# Mutating a minibinder against a Streptomyces anti-sigma factor antagonist

The target was an anti-sigma factor antagonist from Streptomyces.

Target sequence: MLPNRFDLVVSAQPDVTVVTVTGELDMTTCPYVTRATDDLTLKGQILALDLSALTYMDSSGLNVLLTLRNRAHAEDGVLHLCGVPRQALRVLDLTGTRNLFTLRPCLTP

Starting binder sequence: MSKKEIYEELLKLVEIVEKDPSPPTVLKAQEEAHQLVGGSKSLYEDVAKAHKEIKRKYPGESVLFIARAMISAMVKVAKKQVDN

All structures and binding effects were predicted from modelled interfaces, not measured.

## 1. Glu31Ser/His51Arg

In the starting binder, the first working design, Glu31 on helix 2 hydrogen-bonded to target Asn63 and, through its backbone, to target Ser59. His51 on binder helix 3 hydrogen-bonded to target Asp26. For this binder, Glu31Ser/His51Arg was predicted to hinder binding severely. No reliable bound pose emerged. Serine may have been too short or arginine too long to preserve those interactions.

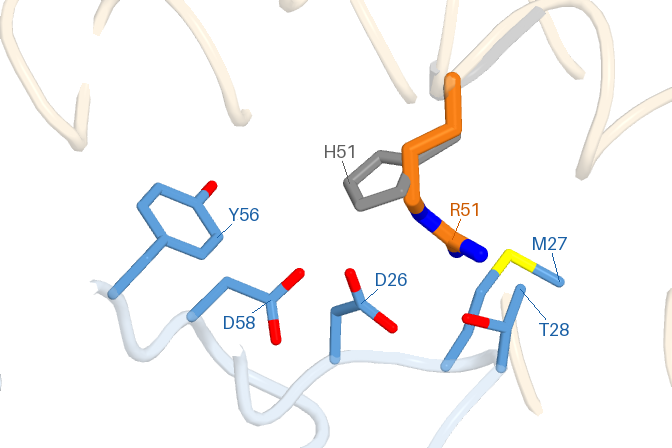
His51Arg, overlaid on the working design's pose, with the old side chain gray, the new one orange, and target residues including Asp26, Met27 and Thr28 blue. Each close-up shows one of several predicted models, with close polar atoms joined by dashes; the description keeps to bonds found in a majority of the models.

## 2. Pro23Tyr/Glu31Thr

On binder helix 2, Pro23 rested against target Leu94 and Glu31 against target Asn63. Within the binding region, Pro23Tyr/Glu31Thr strongly disfavored predicted binding. The mutant could not be placed with confidence. Either the bulky tyrosine or the branched threonine, a poor helix former, could have been responsible.

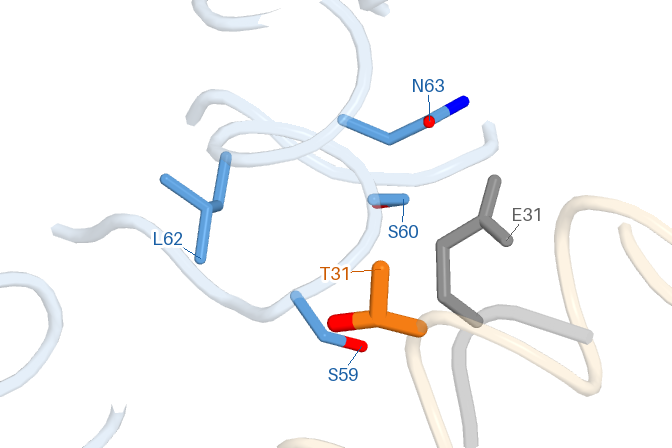
Glu31Thr beside target Ser59, Ser60, Leu62 and Asn63.

## 3. Gln30His

Gln30, on binder helix 2, hydrogen-bonded to target Ser59. The Gln30His mutant was dropped, as it was predicted to bind worse. Its contacts were uncertain, but a rigid ring may meet the serine less easily than a flexible glutamine does.

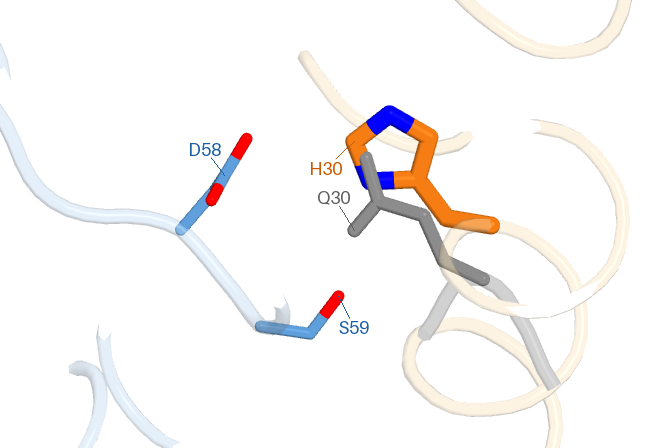
Gln30His beside target Asp58 and Ser59.

## 4. Glu31Asp/Gln35Glu

Binder Glu31 hydrogen-bonded to target Asn63, which binder Gln35, one helical turn along, only grazed. Taken as a pair, Glu31Asp/Gln35Glu appeared to disfavor modelled binding greatly. There was no dependable pose to inspect. Shortening one acid while adding another could have left charges poorly paired at the interface.

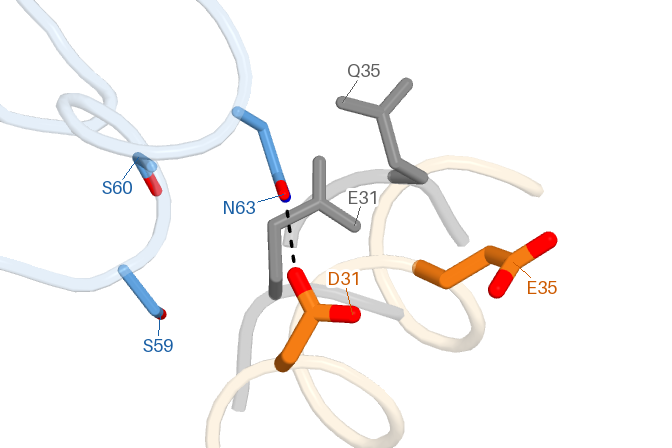
Glu31Asp/Gln35Glu with target Ser59, Ser60 and Asn63.

## 5. Glu31Ile

This mutation made binder position 31, which contacted target Ser59 and Asn63, nonpolar. For this binder, Glu31Ile was predicted to hinder binding. The pose was unresolved. Isoleucine cannot form side-chain hydrogen bonds, and its branching next to the backbone may have prevented enough packing to compensate.

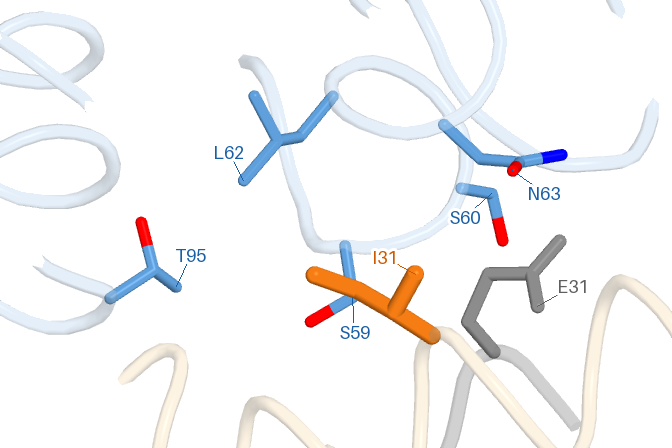
Glu31Ile among target Ser59, Leu62, Asn63 and Thr95.

## 6. Val63Ala

Val63, on binder helix 4, sat against target Asp58 and Val91. Within the binding region, Val63Ala was computed to disfavor binding heavily. No trustworthy complex resulted. Trimming valine to a methyl group probably left a gap between the proteins.

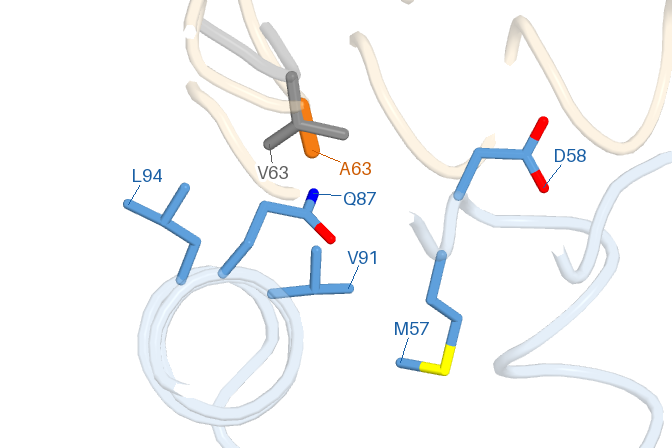
Val63Ala near target Asp58, Val91 and Leu94.

## 7. Glu31Arg

Here the charge was reversed at binder Glu31, opposite target Ser59 and Asn63. The Glu31Arg mutant was set aside, with far worse predicted binding. Its placement remained uncertain. The site may not have accommodated so long a side chain with a charged tip that needs water or a partner.

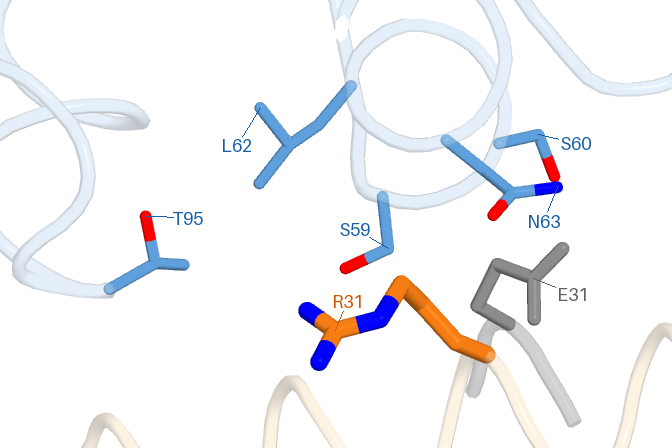
Glu31Arg among target Ser59, Leu62, Asn63 and Thr95.

## 8. Gln30His/His51Arg

Binder Gln30 and His51 hydrogen-bonded to target Ser59 and Asp26, respectively. Taken together, Gln30His/His51Arg appeared to disfavor predicted binding strongly. No contacts could be assigned reliably. Gln30His alone had cost less, so His51Arg probably added to the loss, although arginine might seem a natural partner for aspartate.

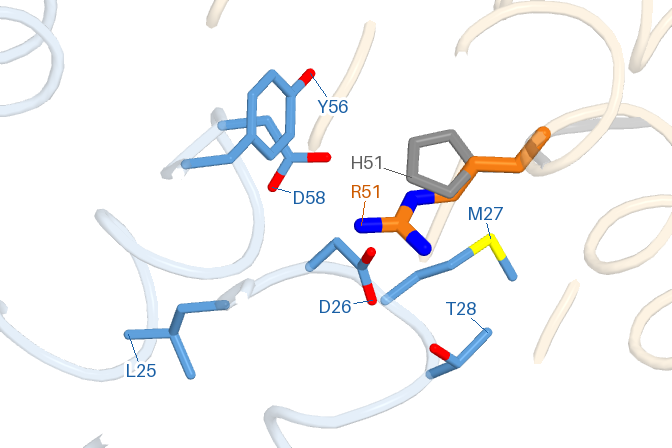
His51Arg, overlaid on the working design's pose, near target Asp26, Met27 and Tyr56.

## 9. Leu27Gly/Leu64His

Leu27 on binder helix 2 leaned on target Thr95, and Leu64 on binder helix 4 met target Leu94. For this binder, Leu27Gly/Leu64His was expected to hinder binding greatly. The model gave no clear arrangement. Both mutations removed nonpolar surface, and glycine may also have loosened its helix.

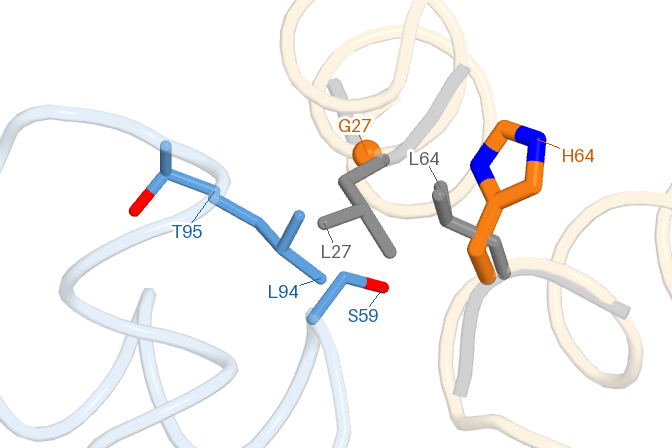
Leu27Gly/Leu64His, superimposed on the working design's pose, with target Ser59, Leu94 and Thr95.

## 10. Tyr44Asn/Leu64Phe

Tyr44 on binder helix 3 lay against target Met27 and hydrogen-bonded to its backbone, while binder Leu64 touched target Leu94. Within the binding region, Tyr44Asn/Leu64Phe sharply disfavored computed binding. The pose was unreliable. Asparagine probably lacked tyrosine's reach, though crowding by phenylalanine was also possible.

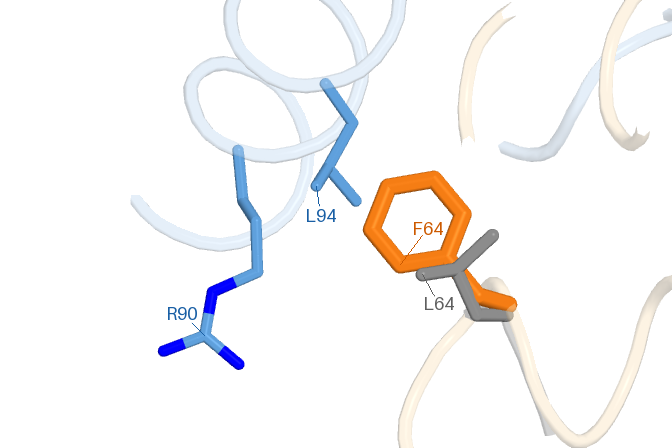
Leu64Phe, overlaid on the working design's pose, beside target Arg90 and Leu94.

## 11. Lys55Ala

Lys55, on binder helix 3, formed salt bridges with target Glu24 and Asp26 and lay along target Tyr56. The Lys55Ala mutant was dropped for weaker predicted binding. Its geometry was uncertain, but the loss of a positive charge facing an acidic loop was a plausible cause.

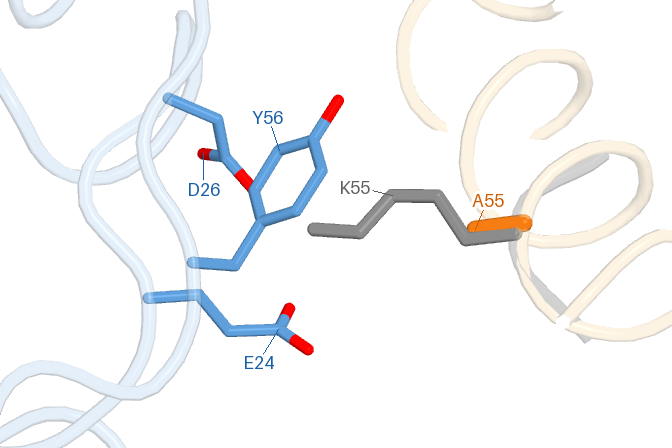
Lys55Ala, superimposed on the working design's pose, with target Glu24, Asp26 and Tyr56.

## 12. Gln35Asn/Ile66Phe

Binder Gln35 only brushed target Asn63, and Ile66 on binder helix 4 scarcely reached target Tyr56. Taken jointly, Gln35Asn/Ile66Phe appeared to disfavor modelled binding severely. No convincing pose was obtained, and such faint original contacts did not explain so large a loss.

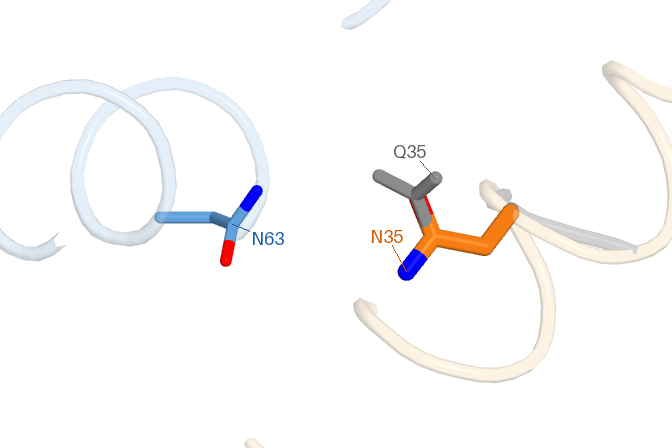
Gln35Asn, overlaid on the working design's pose, beside target Asn63.

## 13. Glu31Leu

Binder Glu31 pressed against target Asn63 and hydrogen-bonded to it, with a backbone bond to target Ser59. For this binder, Glu31Leu was predicted to help binding greatly, and the mutant became the working design.

Binder Leu31 gave up those hydrogen bonds and nestled against Leu62, Asn63 and Leu66 on a target helix. This partly nonpolar patch probably suited a hydrocarbon better than a carboxylate, which is costly to remove from water. Shape seemed to matter too, since leucine branches one carbon farther out than isoleucine, which had fared poorly.

Elsewhere, binder Pro24, Lys28 and His34 gained packing against target Leu94, Thr95 and Ser60, respectively. Binder Leu27 lost contact with target Thr95, binder Val63 left target Val91, and binder Lys55 lost its salt bridge to target Asp26.

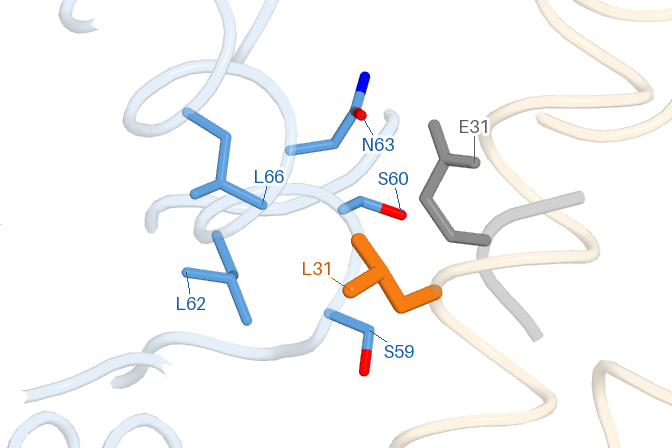
Glu31Leu with target Ser59, Leu62, Asn63 and Leu66.

## 14. His51Phe/Ser62Asp

Binder His51 hydrogen-bonded to target Asp26 and now touched target Met27 as well. Ser62, in a binder loop, had no consistent target contact. In and around the binding region, His51Phe/Ser62Asp favored predicted binding, and both mutations joined Glu31Leu in the working design.

Binder Phe51 lost the hydrogen bond but spread across target Asp26, Met27 and Thr28, while binder Asp62 found no lasting partner. Broader coverage of the target loop was a possible explanation, but neither mutation was tested alone, so the gain belonged to the pair.

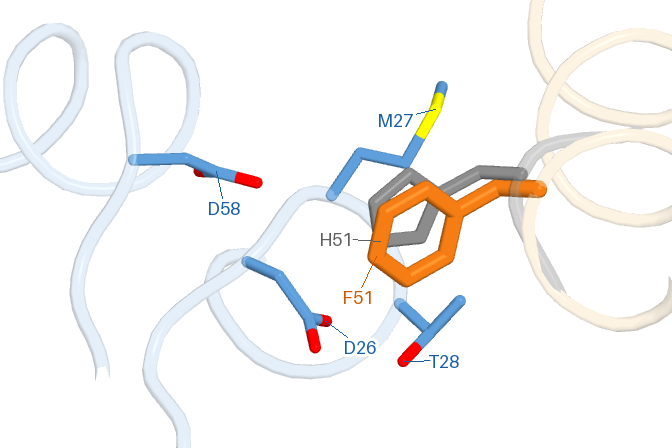
His51Phe with target Asp26, Met27, Thr28 and Asp58.

## 15. Leu31Ser

In the updated working design, binder Leu31 lay against target Ser59, Asn63 and Leu66. The Leu31Ser mutant was discarded, being predicted to bind far worse. Serine reached only target Ser59. Binder Pro24, Lys28 and Gln30 also lost packing, although binder Leu27 regained target Thr95. The small polar side chain probably left the target helix poorly covered.

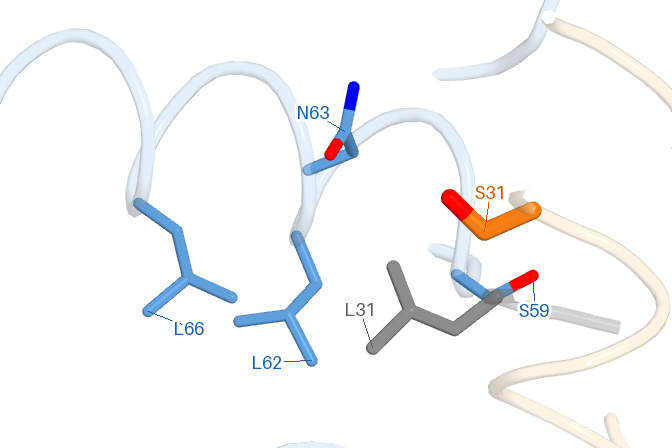
Leu31Ser beside target Ser59, Leu62, Asn63 and Leu66.

## 16. Gln30Lys/Lys52Gln

Binder Gln30 touched and hydrogen-bonded to target Ser59, while Lys52 on binder helix 3 rested on target Thr28. Taken together, Gln30Lys/Lys52Gln appeared to disfavor computed binding strongly. The bound arrangement was uncertain. Disturbing the bond to target Ser59 would fit the Gln30His result, but Lys52Gln could also have contributed.

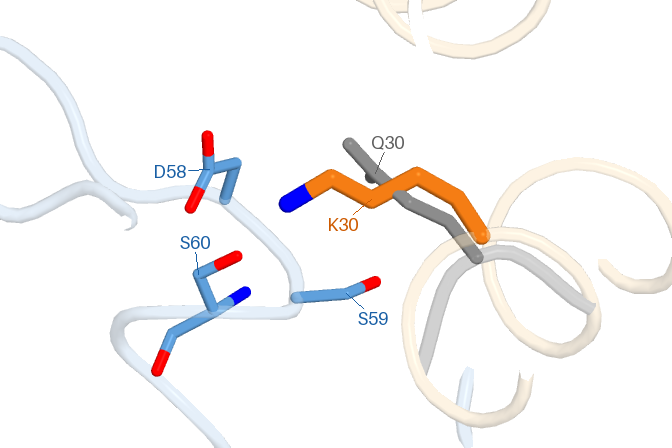
Gln30Lys, overlaid on the working design's pose, near target Asp58, Ser59 and Ser60.

## 17. Pro24Met/Gln35Thr

Pro24, early in binder helix 2, contacted target Leu94, and binder Gln35 now hydrogen-bonded to target Asn63. For this binder, Pro24Met/Gln35Thr was predicted to hinder binding severely. Methionine still met target Leu94, and binder Leu27 picked up target Thr95, but threonine hardly reached target Asn63. The missing hydrogen bond, the loss of proline's rigidity, or both may have mattered.

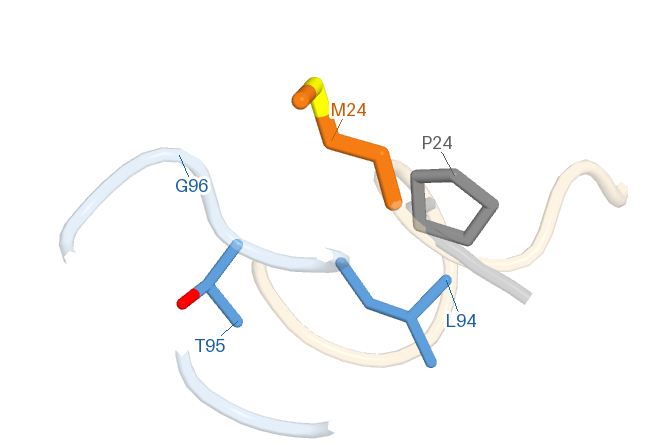
Pro24Met beside target Leu94, Thr95 and Gly96.

## 18. Lys28Tyr

Lys28, on binder helix 2, lay against target Thr95. Within the binding region, Lys28Tyr disfavored predicted binding. Tyrosine kept that contact and hydrogen-bonded to the backbone of target Thr95, a residue that binder Leu27 now touched too. However, binder Pro24 parted from target Leu94, and binder Leu31 from target Leu66. The added hydrogen bond apparently did not repay the lost nonpolar packing.

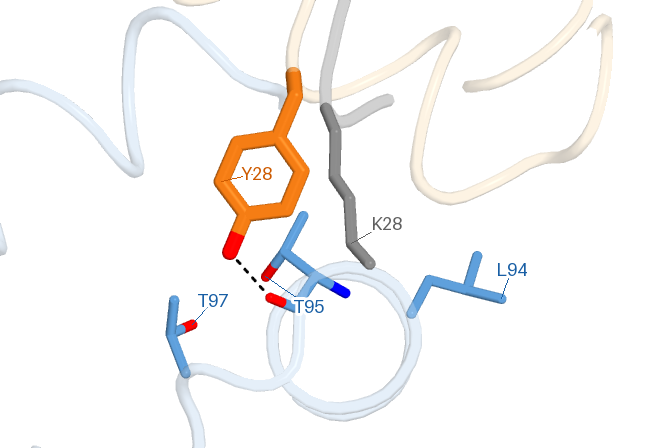
Lys28Tyr beside target Leu94, Thr95 and Thr97.

## 19. Phe51Leu

Binder Phe51 covered target Asp26, Met27 and Thr28. The Phe51Leu mutant showed no clear gain or loss in predicted binding, and the working design kept phenylalanine. Leucine contacted only target Asp26, but binder Lys55 recovered its salt bridge to that residue and its packing against target Tyr56. These changes may have offset each other, suggesting that an aromatic ring was not essential.

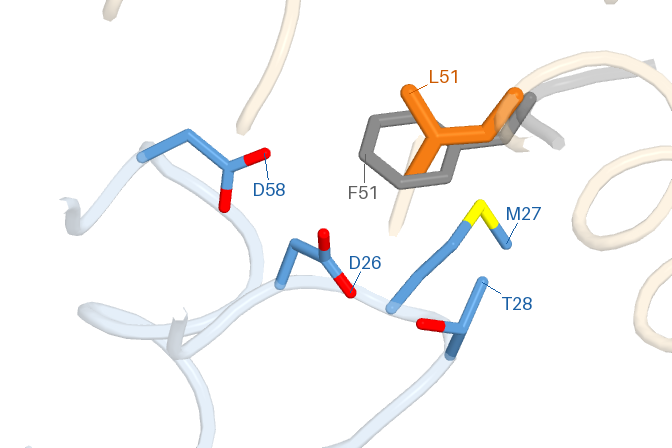
Phe51Leu with target Asp26, Met27, Thr28 and Asp58.

## The final design

The best design overall was mutant 14, carrying Glu31Leu/His51Phe/Ser62Asp. It was predicted to bind far better than the start, and its interface was modelled with confidence.

Final binder sequence: MSKKEIYEELLKLVEIVEKDPSPPTVLKAQLEAHQLVGGSKSLYEDVAKAFKEIKRKYPGEDVLFIARAMISAMVKVAKKQVDN

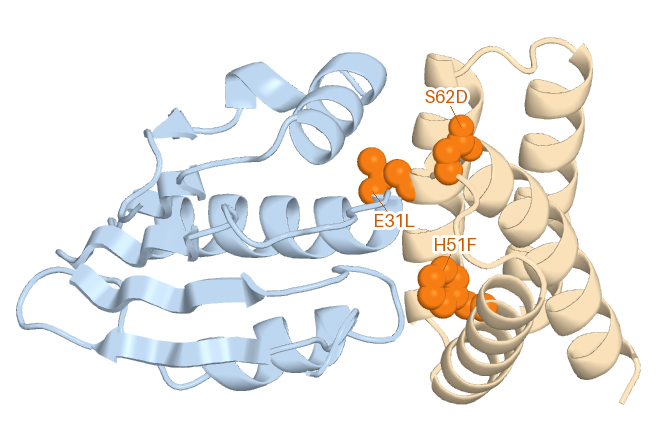
The final complex, with the target pale blue, the binder pale orange and the Glu31Leu/His51Phe/Ser62Asp side chains as orange spheres.

## What this target wanted from a binder

Against the target helix running through Ser59, Asn63 and Leu66, the predictions favored leucine at binder position 31, surrounded by polar partners. Binder Gln30, His34 and Gln35 hydrogen-bonded to target Ser59, Ser60 and Asn63, respectively.

At the target loop from Glu24 to Thr28, they favored nonpolar coverage with a positive charge alongside. Phenylalanine and leucine served about equally at binder position 51, both with Asp62 in the binder loop, and binder Lys55 paired with target Glu24. Binder His34, Tyr44, Val47 and Ala48 surrounded target Met27, though none was mutated alone.

Elsewhere, the favored design kept binder Val63 against target Tyr56 and Asp58, binder Pro23, Pro24 and Leu27 around target Leu94, and binder Lys28 against target Thr95.

The predictions argued against serine, arginine or isoleucine at binder position 31, histidine at 30, tyrosine at 28, and alanine at 55 or 63. The other unfavorable mutations, including arginine at 51 and replacements of binder Gln35, came only in pairs, so the evidence against each was weaker. Overall, the predictions favored well-fitted nonpolar packing that left the neighboring hydrogen bonds in place.